Biochemist: The target is a polyketide cyclase/dehydrase from Halorhodospira.

Target sequence: MGSTLSPGTGATQGRRCGLIDHGGTVQRPALEVGLDTSAAPQRLWEVLIDTHQWPVWGPSVREVVSADRYIGAGSTGWVVVIGVGVRVGFRITAFEPGRRWCWSVARLPATGHRVDPLPGGGGRVVFELPRWAFAYTPVCRAACRRIVRMAQEE

Starting minibinder: MSEEDVDLEELESYAKLYEKILSNPGYVEEIKKELRKWLKEDGDDDEEESEELVESVLEFFESKLKYKRKILEKYEKLLER

Predicted structure:
């Protein structure tokens, strides 16, 4: 359902993660932060979609309240903001099984999350950020490191 | 502006929420405290790097607020004239 790629319209794939903000404009992620690993792409993916793991690798989230432990297309819920216990709503706005998901948080397009298989085995976890969120880049690098660690199972 | 993409009341509610959090020194200190705790659970003892990440999260929250206000201001101008 959300897993189908459209080779002839690859540019329009930008509608998947917080990259499209209006009238059909095809956009690419403004910023990407990624990390390569020997961990299997499937393991990276499992860490990314399990809401119980989000507080472990995502420092701004203390807890997730959702009917879906493992997110899918259209999943919704609340994230509890670290430090203050306030809940803000989220919605999964794009979901490509095994490959990519994006969300909106507090009614703004937020990060995208992608797993790229590598030719020699292993994978790459990638965070996609809108330009207005460039200050979050160091946090995304830290999140990548944690996700890779978790995917390697220590 | 596309009404399917914007709920102005909800967007304003969130802007006010972030504004309340960021303007309250007690909330900001609690956020910093919990972030530092989270960073220590990772086993990273580099205090300078930890403070950089703490500031990065707070700047991200401020960027969210600024962007929400920018959107709200844009719609306010369109509705006025």

Structural biologist: All structures and changes in binding discussed here are computed, and none has been confirmed by measurement.

Biochemist: What does replacing the binder's Tyr14 with Phe do?

Structural biologist: Tyr14, in helix 1, lies against the target's Val88, Ala106 and Arg107 and hydrogen bonds to the Gly89 backbone. Computed binding goes down sharply, and no reliable complex emerges. Phe lacks only the hydroxyl, so that hydrogen bond probably matters. The starting design remains our reference, the best so far.

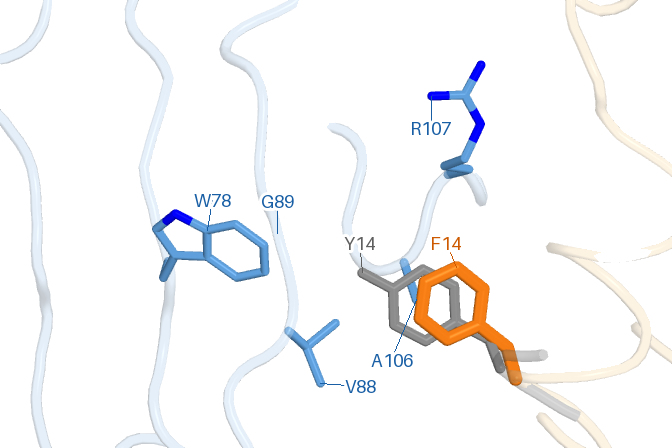
Tyr14 to Phe near target Val88, Gly89, Ala106 and Arg107, with the old side chain gray, the new one orange and the target blue. Only one of the repeated predictions is pictured each time, with dashes for its possible hydrogen bonds; only those that persist from model to model count as bonds in the text.

Biochemist: And binder Leu17 to Ala?

Structural biologist: Leu17, on the same helix, touches target Val86. The replacement is predicted to be very damaging, leaving the binder's placement uncertain. Ala is probably too short to cover this hydrophobic patch.

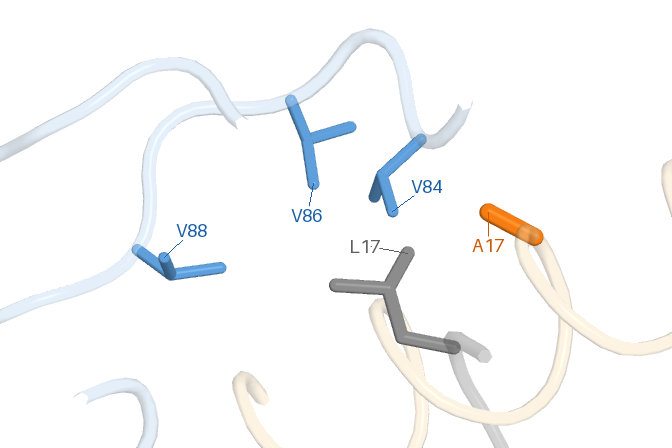
Leu17 to Ala beside target Val84, Val86 and Val88.

Biochemist: What about Asp42 to Thr in the binder's helix 2?

Structural biologist: Asp42 rests on target Arg146 and forms salt bridges with it and Arg149. The mutant is predicted to improve binding and becomes the reference. Thr42 makes a backbone hydrogen bond with Arg149, and binder Asp44 takes up a salt bridge to that arginine, although binder Trp38 loses a backbone bond to Arg146. Perhaps Asp44 is better placed to supply the charge.

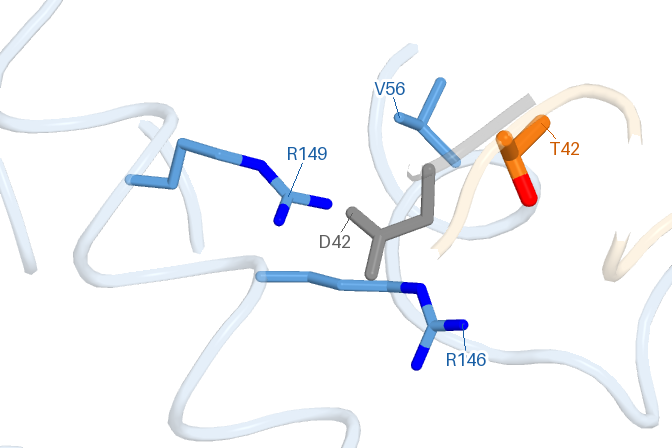
Asp42 to Thr with target Val56, Arg146 and Arg149.

Biochemist: How does binder Trp38 to Tyr fare?

Structural biologist: This helix 2 tryptophan hydrogen bonds to the target's Pro55 backbone and contacts Val56, Trp57, Pro59, Arg62 and Arg146. Tyr is expected to reduce affinity greatly, and the model settles on no trustworthy arrangement. Its smaller ring probably cannot reproduce both the indole's broad packing and its hydrogen bond geometry.

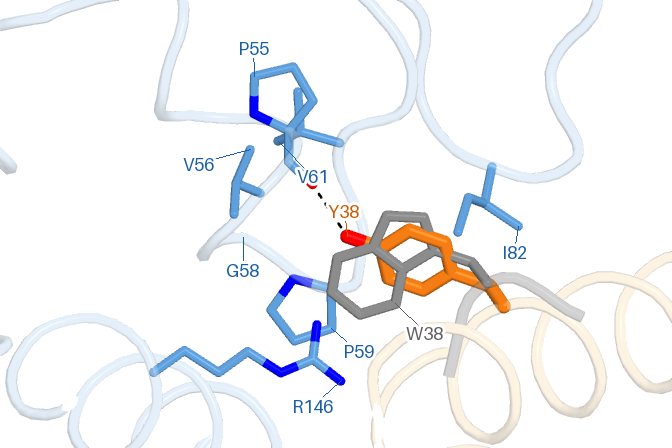
Trp38 to Tyr among target Pro55, Val56, Pro59 and Arg146.

Biochemist: Suppose the binder's Thr42 goes to Glu.

Structural biologist: Thr42 has that backbone bond with target Arg149. Computed binding falls steeply, with no dependable structure to inspect, so Thr stays. Since Thr outperforms both Asp and Glu, this position may prefer a compact, neutral side chain despite the nearby arginines.

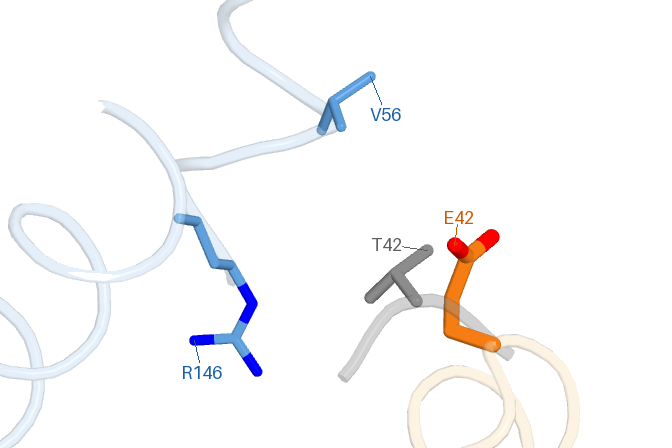
Thr42 to Glu, overlaid on the earlier design's pose, near target Val56 and Arg146.

Biochemist: What happens with Phe60 to Thr in the binder's helix 3?

Structural biologist: Phe60 sits against target Trp132, Ala133 and Tyr136. The replacement is predicted to be tolerated, and the reference stands. Thr keeps only Tyr136, while binder Thr42 picks up target Arg146. The aromatic ring appears dispensable.

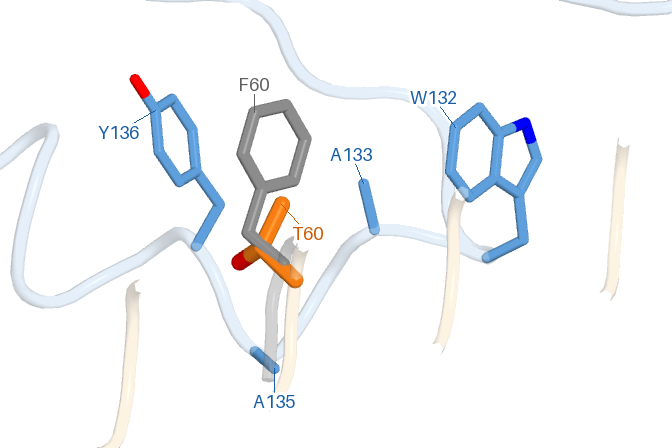
Phe60 to Thr facing target Trp132, Ala133 and Tyr136.

Biochemist: And Phe60 to Val?

Structural biologist: Starting from the same ring contacts, this is predicted to impair binding severely. Val also keeps only target Tyr136. Elsewhere, binder Leu53 shifts from target Pro138 to Pro59, binder Tyr67 leaves Trp132, and binder Glu59 meets Ala135. Helix 3 may sit differently, but the local contacts don't explain why two similarly shaped residues diverge so much.

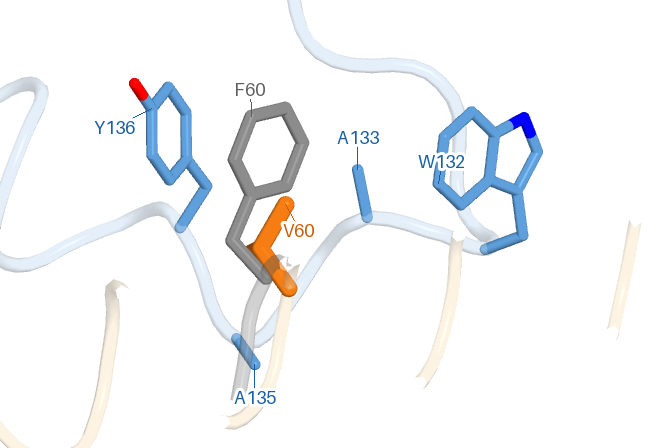
Phe60 to Val facing target Trp132, Ala133 and Tyr136.

Biochemist: What about binder Asp7 to Ser?

Structural biologist: Asp7 is a loop residue that only grazes target Arg107. Computed binding goes down, so Asp is retained. Ser grazes the arginine too, and binder Ile31 loses target Val84. A negative charge near Arg107 may help even without close contact.

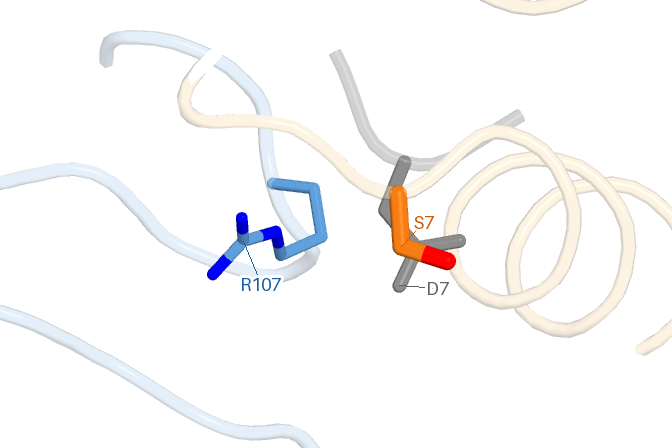
Asp7 to Ser near target Arg107.

Biochemist: How about two binder replacements together, Leu35 to Met and Tyr67 to Gln?

Structural biologist: Leu35 in helix 2 contacts target Pro59 and Ile82, and Tyr67 in helix 3 contacts Leu108 and Trp132. The pair is expected to enhance affinity, and both enter the reference. Each new residue keeps the same partners. Binder Leu11 now reaches target Arg107, and binder Lys64 takes over from Lys68 on Leu108. Flexible side chains might let the helices settle better, but neither replacement can be credited separately.

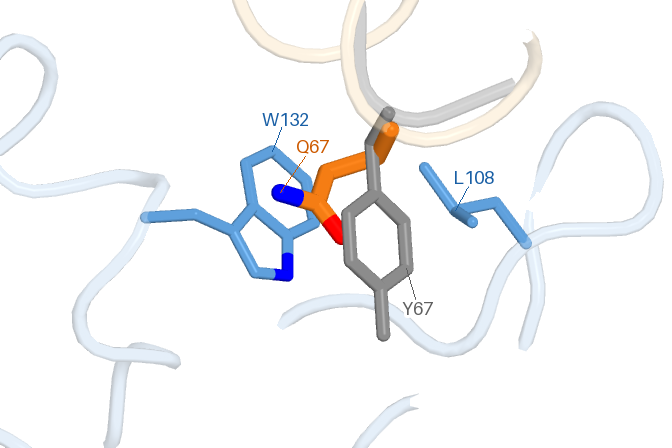
Tyr67 to Gln beside target Leu108 and Trp132.

Biochemist: What if the binder's Lys64 then becomes Ala?

Structural biologist: Lys64, in helix 3, lies along target Leu108 and Trp132. Computed binding goes up, giving a new reference. Ala touches only Trp132, while binder Glu34 loses a salt bridge to target Arg62 and binder Lys68 loses its hydrogen bond to the Ala106 backbone. Those losses don't explain the gain, though a small helix-favoring residue may suit this hydrophobic surface better than a long charged one.

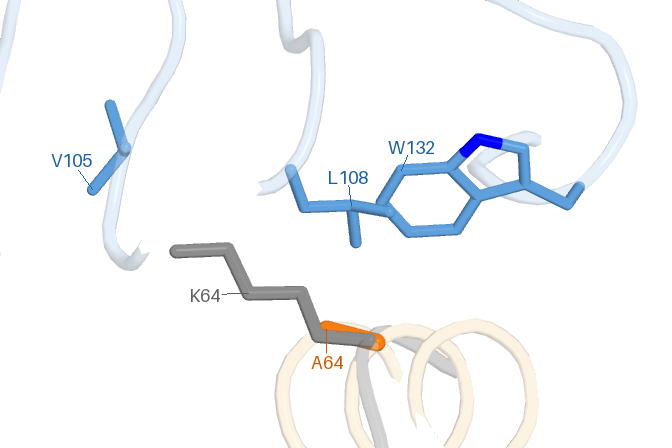
Lys64 to Ala near target Val105, Leu108 and Trp132.

Biochemist: And binder Glu3 to Pro?

Structural biologist: Glu3, in the N-terminal loop, has no lasting contact with the target. Predicted binding is essentially unchanged, and Glu stays. Pro finds no steady partner either, as fits a position outside the interface.

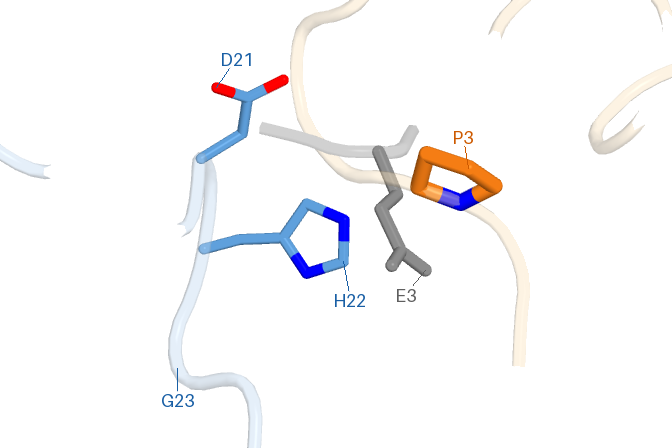
Glu3 to Pro with target Asp21, His22 and Gly23.

Biochemist: What does binder Asp44 to Gln do?

Structural biologist: From the loop after helix 2, Asp44 forms salt bridges with target Arg146 and Arg149. The mutant is predicted to impair binding and is set aside. Gln merely brushes Arg146, and contacts reshuffle elsewhere, with binder Tyr18 leaving target Ala106 and Tyr27 leaving Val84. The likely cause is that a neutral amide cannot replace the carboxylate's attraction to the arginines.

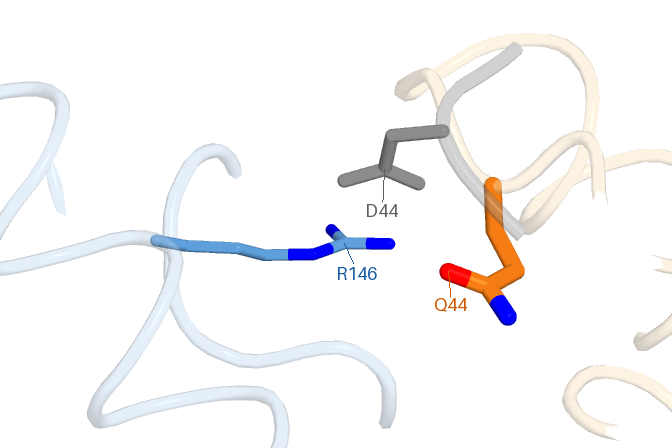
Asp44 to Gln near target Arg146, with the old binder overlaid on the new pose.

Biochemist: Back at the binder's Phe60, what about Leu?

Structural biologist: The ring still contacts target Trp132, Ala133 and Tyr136. Leu is predicted to be tolerated, without displacing the reference. It keeps Trp132 and Tyr136, and binder Lys68 regains its bond to the target's Ala106 backbone, while binder Leu11 loses Arg107. With Thr and Leu accepted but Val disfavored, neither size nor hydrophobicity alone accounts for this position.

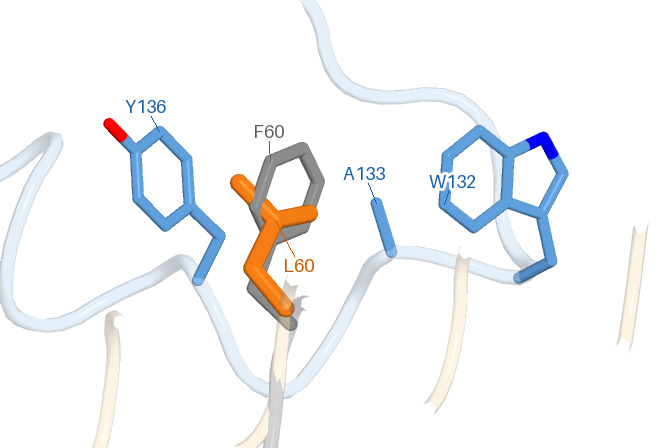
Phe60 to Leu against target Trp132, Ala133 and Tyr136.

Biochemist: And Glu10 to Asp in the binder's helix 1?

Structural biologist: Glu10 leans on target Arg107 and forms a salt bridge with it. Computed binding holds about level, so Glu remains. Asp preserves both interactions, suggesting that either acid can reach.

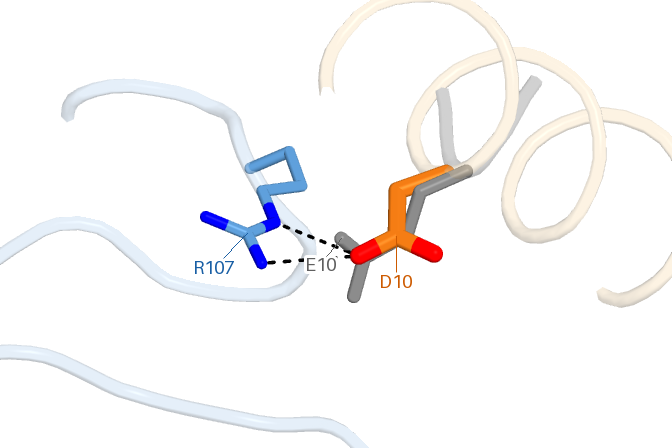
Glu10 to Asp beside target Arg107.

Biochemist: What about combining binder Asp7 to Glu with Ser56 to Ala?

Structural biologist: Asp7 is at the fringe of target Arg107, while Ser56, in helix 3, touches target Pro138 and hydrogen bonds to the Ala135 backbone. No real change in affinity is expected, and neither is adopted. Glu7 gains a salt bridge to Arg107, while Ala56 keeps Pro138 but loses the hydrogen bond. The effects could cancel, or both could be small.

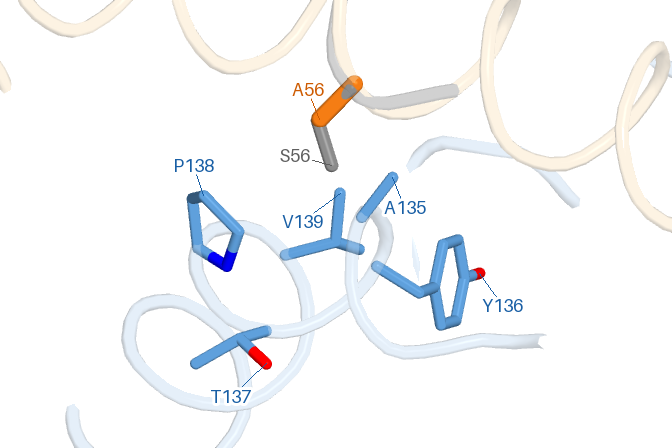
Ser56 to Ala, from the double mutant, near target Ala135 and Pro138.

Biochemist: And Ser56 to Ala alone?

Structural biologist: The serine starts with the same contacts, target Ala135 and Pro138. This too is predicted to be neutral, leaving the reference in place. Ala again keeps only Pro138, so the hydrogen bond seems expendable, and the Glu7 salt bridge apparently added little.

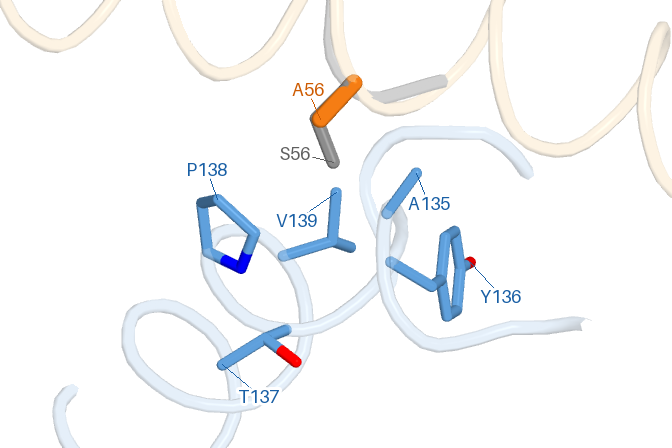
Ser56 to Ala on its own near target Ala135 and Pro138.

Biochemist: How does binder Asp45 to Phe fare?

Structural biologist: This loop aspartate forms salt bridges with target Arg145 and Arg146. The replacement is predicted to be advantageous and is kept. Phe lies against Ala142 and both arginines, and binder Asp44 gains a backbone hydrogen bond with Arg145. Arginine offers a flat cationic group and a nonpolar stem, both of which probably suit an aromatic ring, while Asp44 still provides charge.

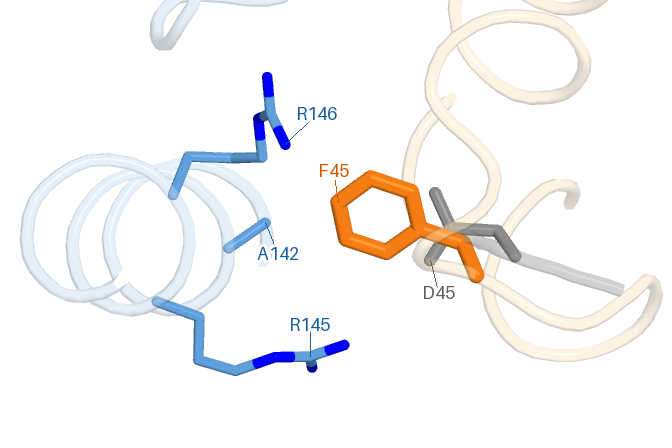
Asp45 to Phe against target Ala142, Arg145 and Arg146.

Biochemist: Which design is best overall?

Structural biologist: That one, carrying Leu35 to Met, Asp42 to Thr, Asp45 to Phe, Lys64 to Ala and Tyr67 to Gln. Its predicted binding is far better than the starting design's, and its interface is modelled with confidence.

Final sequence: MSEEDVDLEELESYAKLYEKILSNPGYVEEIKKEMRKWLKETGDFDEEESEELVESVLEFFESALKQKRKILEKYEKLLER

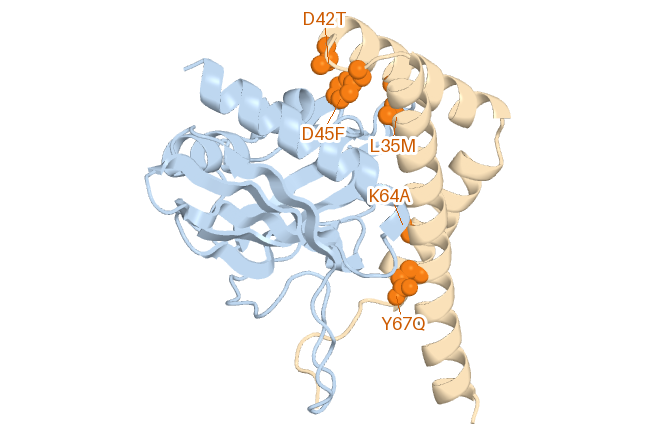
The whole final complex, with the target pale blue, the binder pale orange and the side chains that differ from the start as orange spheres.

Biochemist: So what does this target want from a binder?

Structural biologist: The predictions favor keeping three binder anchors: Tyr14 with its hydroxyl for the target's Gly89 backbone, a sizable hydrophobic Leu17 on Val86, and Trp38 against Pro55 and Pro59. Facing the target's Arg145, Arg146 and Arg149, they favor a mixture over a row of acids, with neutral Thr42, acidic Asp44 and aromatic Phe45. Near target Arg107, Asp or Glu appears acceptable at binder positions 7 and 10. Beside target Trp132, small Ala64 is preferred to Lys, and Gln67 is favored together with Met35 on target Ile82. Binder position 56 accepts Ser or Ala, and position 60 accepts Phe, Leu or Thr. The predictions argue against trimming the anchors, removing the charge at binder positions 7 or 44, and placing Glu at 42 or Val at 60.